# Variants of a minibinder against RlpA

The target is the bacterial endolytic peptidoglycan transglycosylase RlpA.

Target sequence: MQAKAFAVAFAVCLSFAGGAQAESGIASVYGHRDGYAGKKTASGERMNPAALTAAHRTLPFGTHVRVTNRKNGRSVVVRISDRGPFIRGRVIDLSPAAARAIGVAGLAPVTLARN

Starting binder sequence: MLSEKKIKKTWKEVQKLIKKISKAGDNAKNSDYKELHALALNLVRRSGKKDAKKVIKKLKKEKKKADEEVKEVLGLLLQDIKNEGFMTQEELNE

This is the structural model for those sequences.
């Protein structure tokens, strides 16, 4: 289902000392009861719901990204292994393990920084 | 590397996904877009050099005729294909 009701329209890339960039938007979760577990991802590895991985539209595969849940301040470092999400307003699809680590049960506002 | 027979079979799967997404329109699922991208990129990687060029040519043709949402995903796909060294930036711009 495409959702138009909530759009957090921003892409903020900030250079920190060391060249890290930040991006903000909505995180979603994939790989739980959706048929994705075990499927080959865009990187070529199979989707493992227990791994700390995520999908991003453009970041190089293998990039480590710190994802911060803006509602509770909790963070997790994920490795980009897949492409997407391809839904307007969403910036990252988290594995179930990554989502649990930062208390994300569905859609959540996050910030992303290269680790 | 995939055999010619497996490449043709996988390409048919790519085409079926494109048609499914196009038929669904605004109801297309994120999972179908993700599967399209992953399947096609892995097909290019697993094809020999000559066959990969054929697959890329077919992907460009599909992008030209695709609706806006499929066109965007295929654009991102072709960018990944270029970034992995399967074509140059000049070839991507063609």
């Amino acid at each position: 289902m495409q959702a138009k009701a909530f759009a957090v329209a921003f892409a903020v890339c900030l250079s920190f000392a060391g060249g890290a960039q930040a991006e903000s938007g909505i995180a979603s979760v994939y790989g739980h009861r959706d048929g994705y577990a075990g499927k080959k991802t865009a990187s070529g590895e199979r989707m493992n719901p227990a791994a700390l991985t995520a999908a991003h539209r453009t970041l190089p595969f293998g990039t480590h990204v710190r994802v911060t849940n803006r509602k509770n301040g909790r963070s997790v470092v994920v490795r980009i292994s897949d492409r997407g999400p391809f839904i307007r307003g969403r910036v990252i699809d988290l594995s179930p393990a990554a989502a649990r680590a930062i208390g994300v049960a569905g859609l959540a506002p996050v910030t992303l920084a290269r680790n | 590397m995939l055999s010619e027979k497996k490449i043709k079979k996988t390409w048919k799967e790519v085409q079926k996904l494109i048609k499914k997404i196009s038929k669904a329109g605004d109801n297309a699922k994120n999972s179908d877009y993700k599967e399209l991208h992953a399947l096609a990129l892995n097909l290019v990687r697993r094809s020999g050099k000559k066959d990969a060029k054929k697959v890329i040519k077919k992907l460009k043709k599909e992008k030209k005729k695709a609706d806006e949402e499929v066109k965007e995903v295929l654009g991102l796909l072709l960018q990944d294909i270029k970034n992995e060294g399967f074509m140059t930036q000049e070839e991507l711009n063609e």

All structures and binding outcomes here are computed predictions, not laboratory measurements.

1. Is predicted binding to the target worse or better with D80F in the binder? Far worse. On helix 4, D80 lies against target R83 and forms a salt bridge with it. The uncharged phenylalanine meets target F86 instead, the binder shifts, and binder N30 and K34 lose their bonds to target D93. Binder E84 picks up a bridge to R83, apparently without making up the loss. The starting sequence remains the working design.

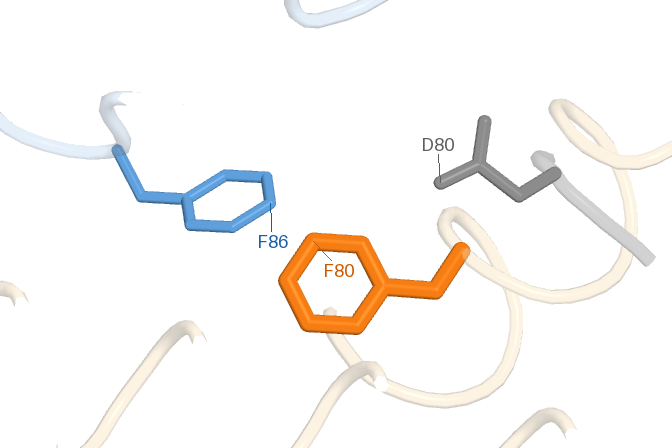
D80F beside target F86, with the old side chain in gray, the new one in orange and the target in blue. In every panel, a dashed line is a polar contact in that particular model; the description keeps to bonds found in a majority of the models.

2. If D80Q+E84W went into the binder, would the modelled complex be more or less stable? Much less stable. Two acids leave helix 4: D80, which pairs with target R83, and E84, which only grazes target F61. This mutant cannot be placed reliably on the target, so its contacts are unknown. Losing the charge at position 80 is a plausible cause, though the tryptophan may contribute.

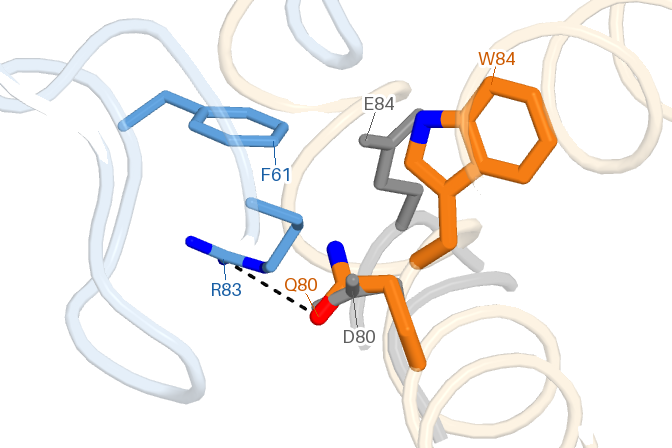
D80Q+E84W with target F61 and R83.

3. Would L76Y be expected to strengthen the binder's grip on the target? Yes, predicted binding is stronger. L76, on helix 4, contacts only target F86. Tyrosine keeps that contact and also reaches target R57 and T58, so its larger ring probably helps by covering more of the target's loops. L76Y enters the working design.

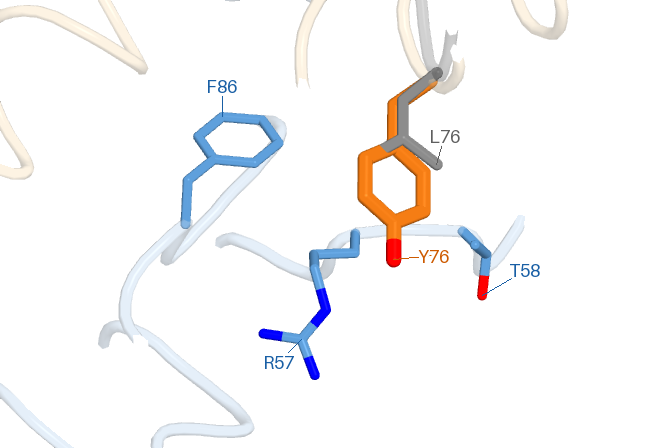
L76Y with target R57, T58 and F86.

4. If you tried H37W, what would you anticipate for computed binding? A large decline. On helix 2, H37 rests against target R83 and F86. Tryptophan keeps both and adds target A42, but binder K34 and Y76 lose contact with F86, and binder D80 no longer lies snugly against R83. The bulky ring seems to crowd its neighbors, and H37 stays.

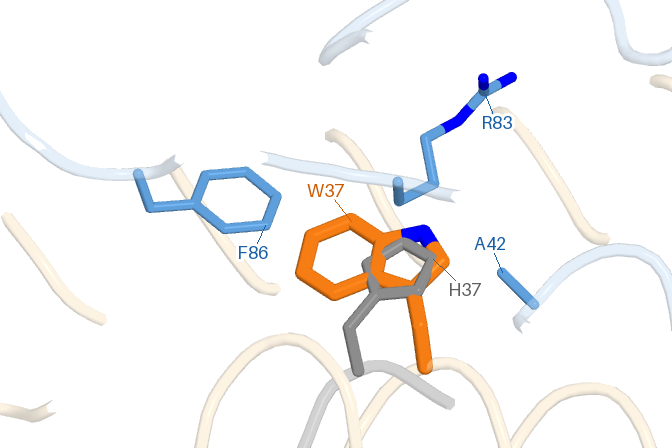
H37W with target A42, R83 and F86.

5. Is modelled binding worse or better with N27D? Neither; it is about the same. Position 27 sits in a binder loop, where neither asparagine nor aspartate makes lasting contact with the target. The added charge is presumably too remote to matter, and the change is not carried forward.

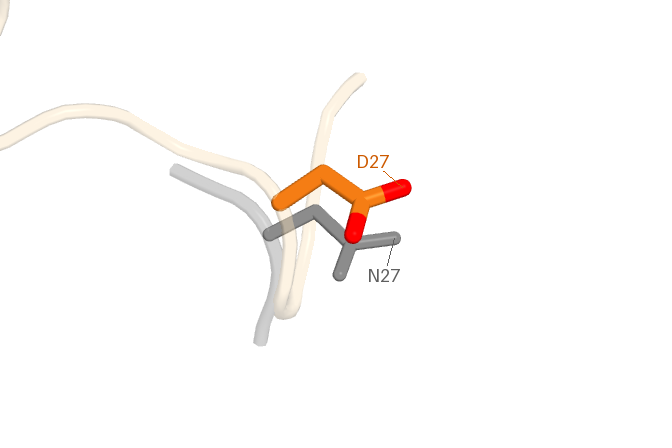
N27D, with no target residue near enough to be drawn.

6. With E35A in the binder, would the predicted complex be more or less stable? About equally stable. E35, on helix 2, only brushes target Y36 and K39. Alanine forms a hydrogen bond to Y36 through its backbone, which needs no particular side chain. The glutamate appears to contribute little, but removing it brings no gain, so the working design is unaltered.

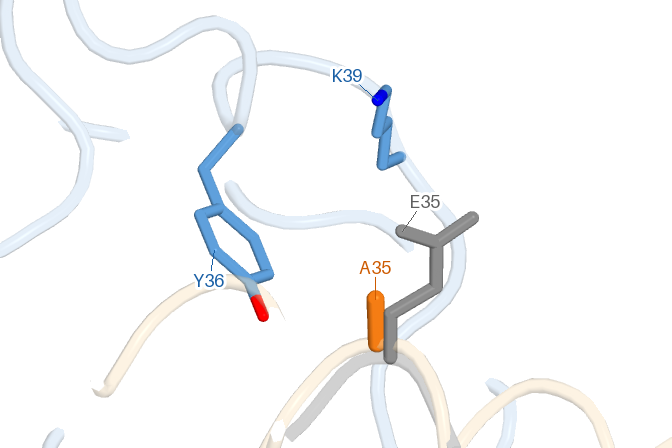
E35A with target Y36 and K39.

7. Would N30F+V73Y tighten the predicted grip? No, it weakens it greatly. N30, on helix 2, nestles against target P85 and I87 and hydrogen-bonds to target D93 and the backbone of target F86. Phenylalanine cannot make those bonds and retains only I87. On helix 4, tyrosine at 73 touches F86 as valine does. Binder L41 gains contact with target F61, but binder K34 loses its bridge to target D82 and its contact with F86. The lost polar bonds are a likely cause, although this mutant does not separate the two changes.

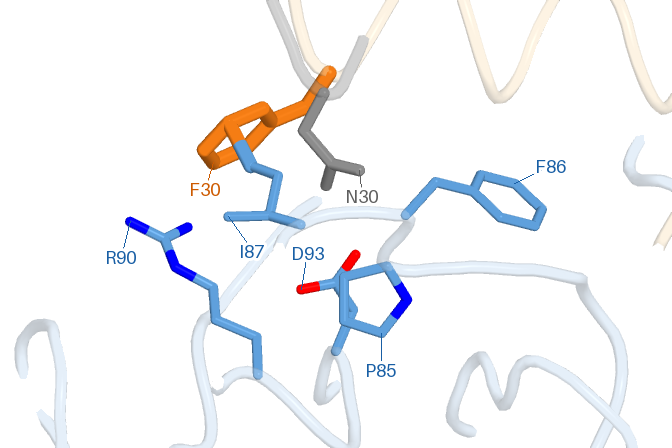
N30F with target P85, F86, I87, R90 and D93.

8. What outcome for predicted binding would you anticipate from R46F? A decline. R46, on helix 2, holds a positive charge close to target K40, which is also positive. Phenylalanine removes that repulsion but finds no steady partner on the target. The contacts do not explain the decline, and the change is left out.

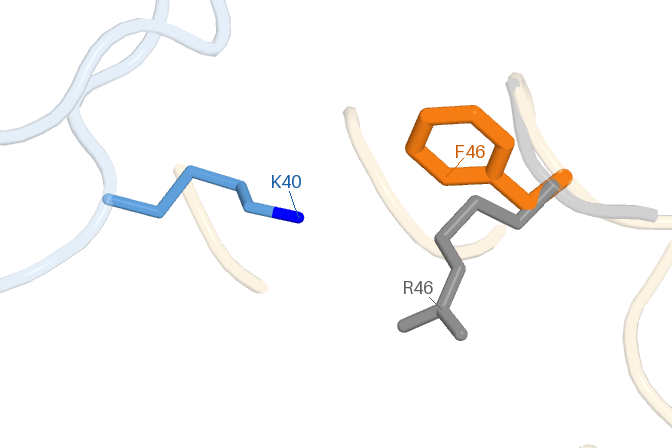
R46F with target K40.

9. Is computed binding worse or better with H37D+V73A? Far worse. Binder H37 and V73 both lean on target F86. Aspartate at 37 retains only target R83, and alanine at 73 has no lasting contact. Binder K34 also loses its bridge to target D82, and binder D80 its close fit against R83, though binder L41 gains target F61. Uncovering the F86 ring probably hurts, but neither change can be blamed alone.

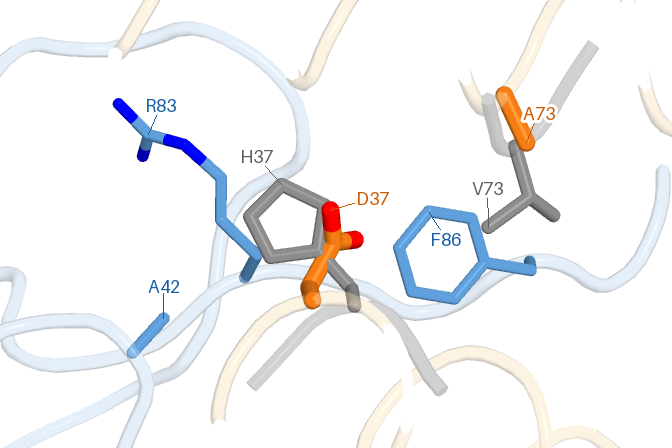
H37D+V73A with target A42, R83 and F86.

10. If E35Y+R46E went into helix 2, would the modelled complex be more or less stable? More stable. Tyrosine at 35 lies against target K39, which glutamate only skims. Glutamate at 46 turns the repulsion with target K40 into a salt bridge, and binder L41 gains contact with target F61. Since R46F fares worse, pairing with K40 may matter more than simply removing the arginine, though the tyrosine's share is unknown. Both changes join the working design.

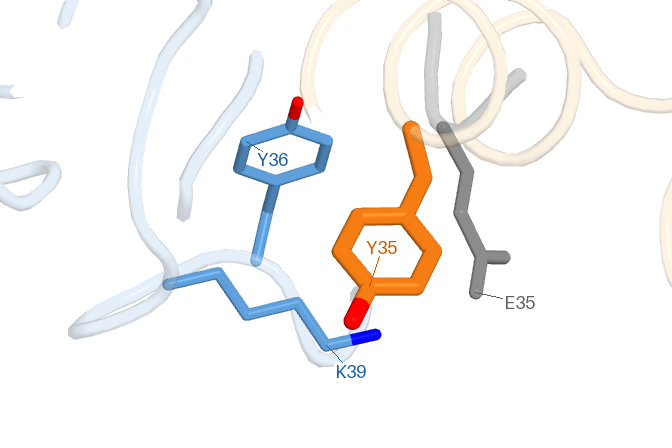
E35Y with target Y36 and K39.

11. Would D80E+E84D strengthen the binder's predicted hold? No, it weakens it. The longer glutamate at 80 still bridges to target R83 but no longer lies against it, while the shorter aspartate at 84 loses a faint contact with target F61. Binder Y35 gains target Y36, but binder L41, R45 and Y76 lose their packing against target F61, S43 and T58, respectively. Both charges are preserved, so side-chain length seems to matter at one or both positions.

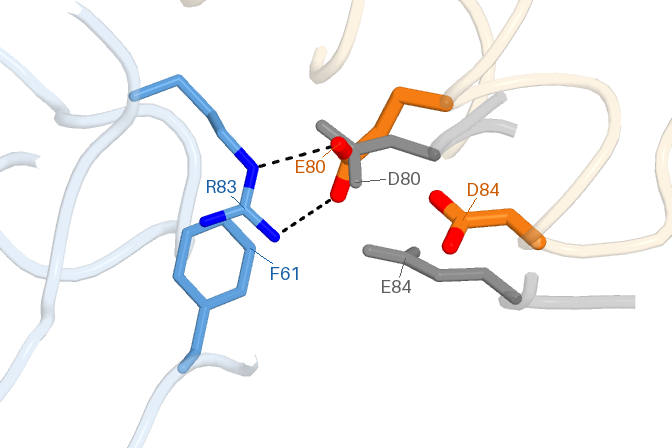
D80E+E84D with target F61 and R83.

12. If you tried Y33K, what would you expect for modelled binding? An improvement. Y33, on helix 2, rests on target F86 and I87. Lysine gives up I87 but stays against F86 and adds a hydrogen bond to its backbone. A flexible carbon chain tipped with a hydrogen-bond donor likely suits this loop better than the ring does. Y33K is carried into the working design.

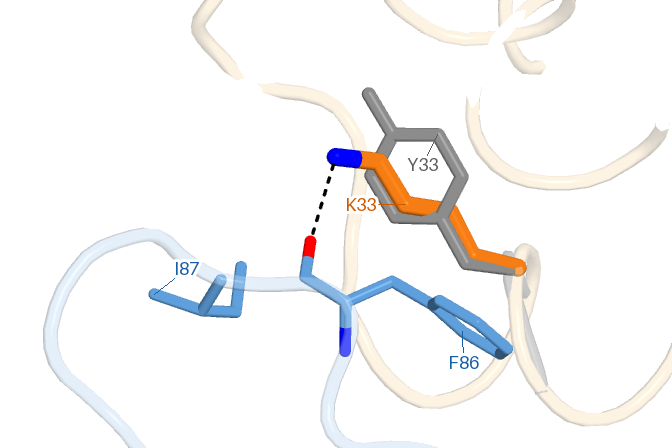
Y33K with target F86 and I87.

13. Is predicted binding worse or better with H37N+L41V? Neither; it is essentially unchanged. Asparagine at 37 keeps histidine's contacts with target R83 and F86. One turn along helix 2, valine at 41 keeps target A42 but falls short of target F61. The backbone of binder S31 gains a hydrogen bond to target Y36, while binder A38 and D80 lose their packing against A42 and R83. The smaller pair is tolerated but not adopted.

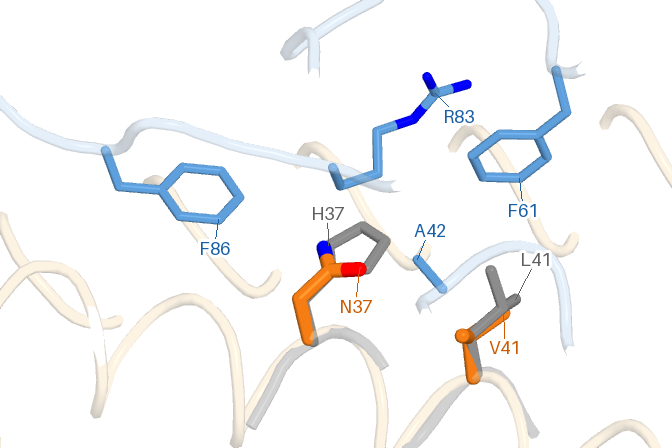
H37N+L41V with target A42, F61, R83 and F86.

14. Would the computed complex be more or less stable with V73L? About equally stable. Valine and leucine both reach from helix 4 to target F86, and the mutant adds a hydrogen bond from the backbone of binder S31 to target Y36. Either aliphatic side chain appears sufficient against the F86 ring. The working design keeps V73.

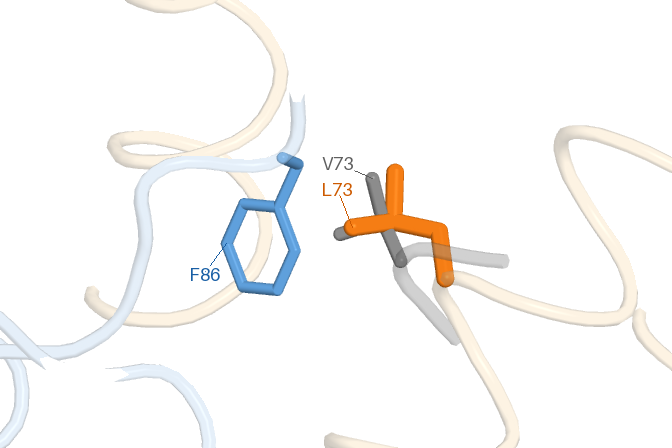
V73L with target F86.

15. Would A38N strengthen the modelled grip? No, it loosens it. A38, on helix 2, fits against target T41 and A42. Asparagine keeps A42 and gains a hydrogen bond to target D82. However, binder N42 loses its bond to the T41 backbone, and binder Y35 and L41 come away from target K39 and F61. The larger side chain probably stops the helix from seating closely.

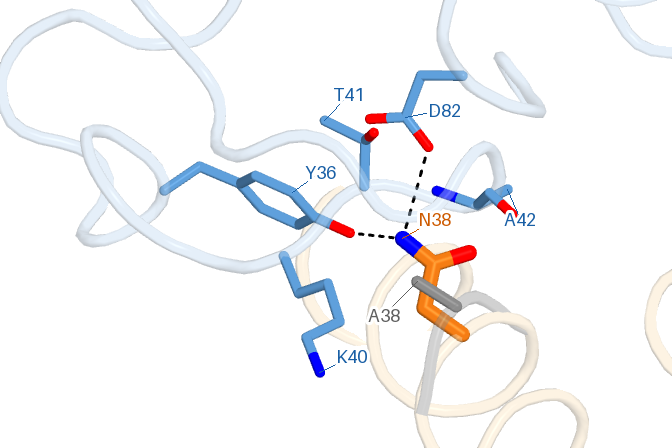
A38N with target Y36, K40, T41, A42 and D82.

16. If you tried N30Y in the binder, what would you anticipate for predicted binding? A decline. Asparagine's hydrogen bonds to target D93 and the backbone of target F86 disappear, and tyrosine merely grazes target P85, R90 and D93. Binder K33 loses its bond to F86, and binder K34 loses both F86 and its bridge to target D82. A new backbone bond from binder S31 to target Y36 seemingly cannot compensate. As in the mutant containing N30F, a ring here appears to disrupt a shared polar network.

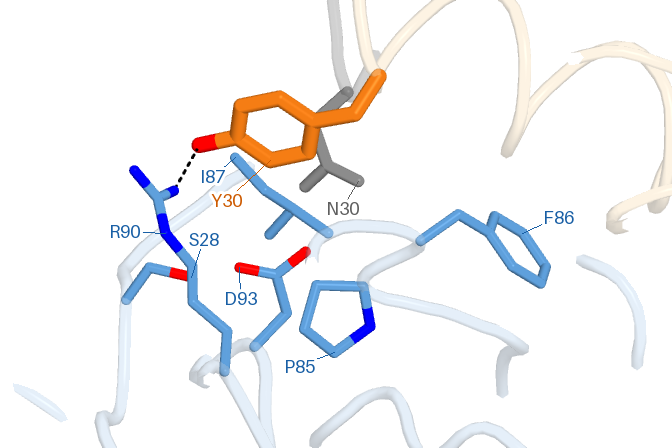
N30Y with target S28, P85, F86, I87, R90 and D93.

The best design of the series carries Y33K+E35Y+R46E+L76Y. Its predicted binding is far better than that of the starting binder, and its interface is modelled with confidence.

Final binder sequence: MLSEKKIKKTWKEVQKLIKKISKAGDNAKNSDKKYLHALALNLVRESGKKDAKKVIKKLKKEKKKADEEVKEVLGYLLQDIKNEGFMTQEELNE

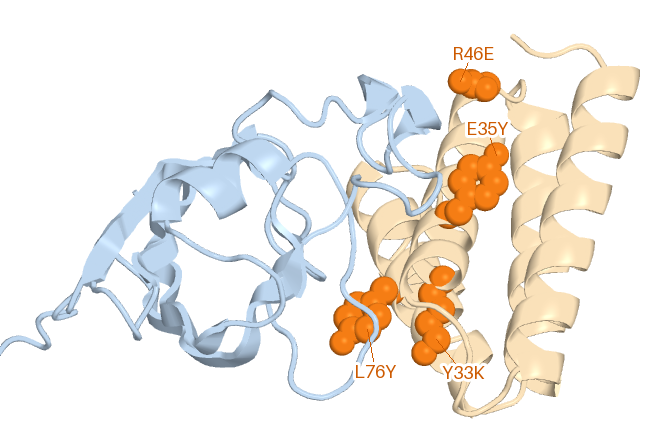
The whole final complex, with the target in pale blue, the binder in pale orange and the side chains of Y33K+E35Y+R46E+L76Y as orange spheres.

The predictions favor a binder whose helices 2 and 4 surround target F86, using K33, K34, a compact neutral residue at 37, valine or leucine at 73, and a tyrosine at 76 that also reaches target R57 and T58. Around this patch they favor well-fitted polar partners: binder N30 and K33 bond to the F86 backbone, binder K34 bridges to target D82 and D93, and binder D80 pairs with target R83.

Along target K39 to S43, the favored binder has a small A38, a hydrophobic residue at 41, and N42 and R45 bonding to the target backbone. Binder Y35 and E46, favored as a pair, meet target K39 and K40.

The predictions argue against aromatic rings at binder positions 30 and 80, tryptophan at 37, asparagine at 38 and phenylalanine at 46. They also disfavor the paired changes that strip cover from target F86 or alter the acids at binder 80 and 84. A new contact appears to be worth little when it costs neighboring residues theirs.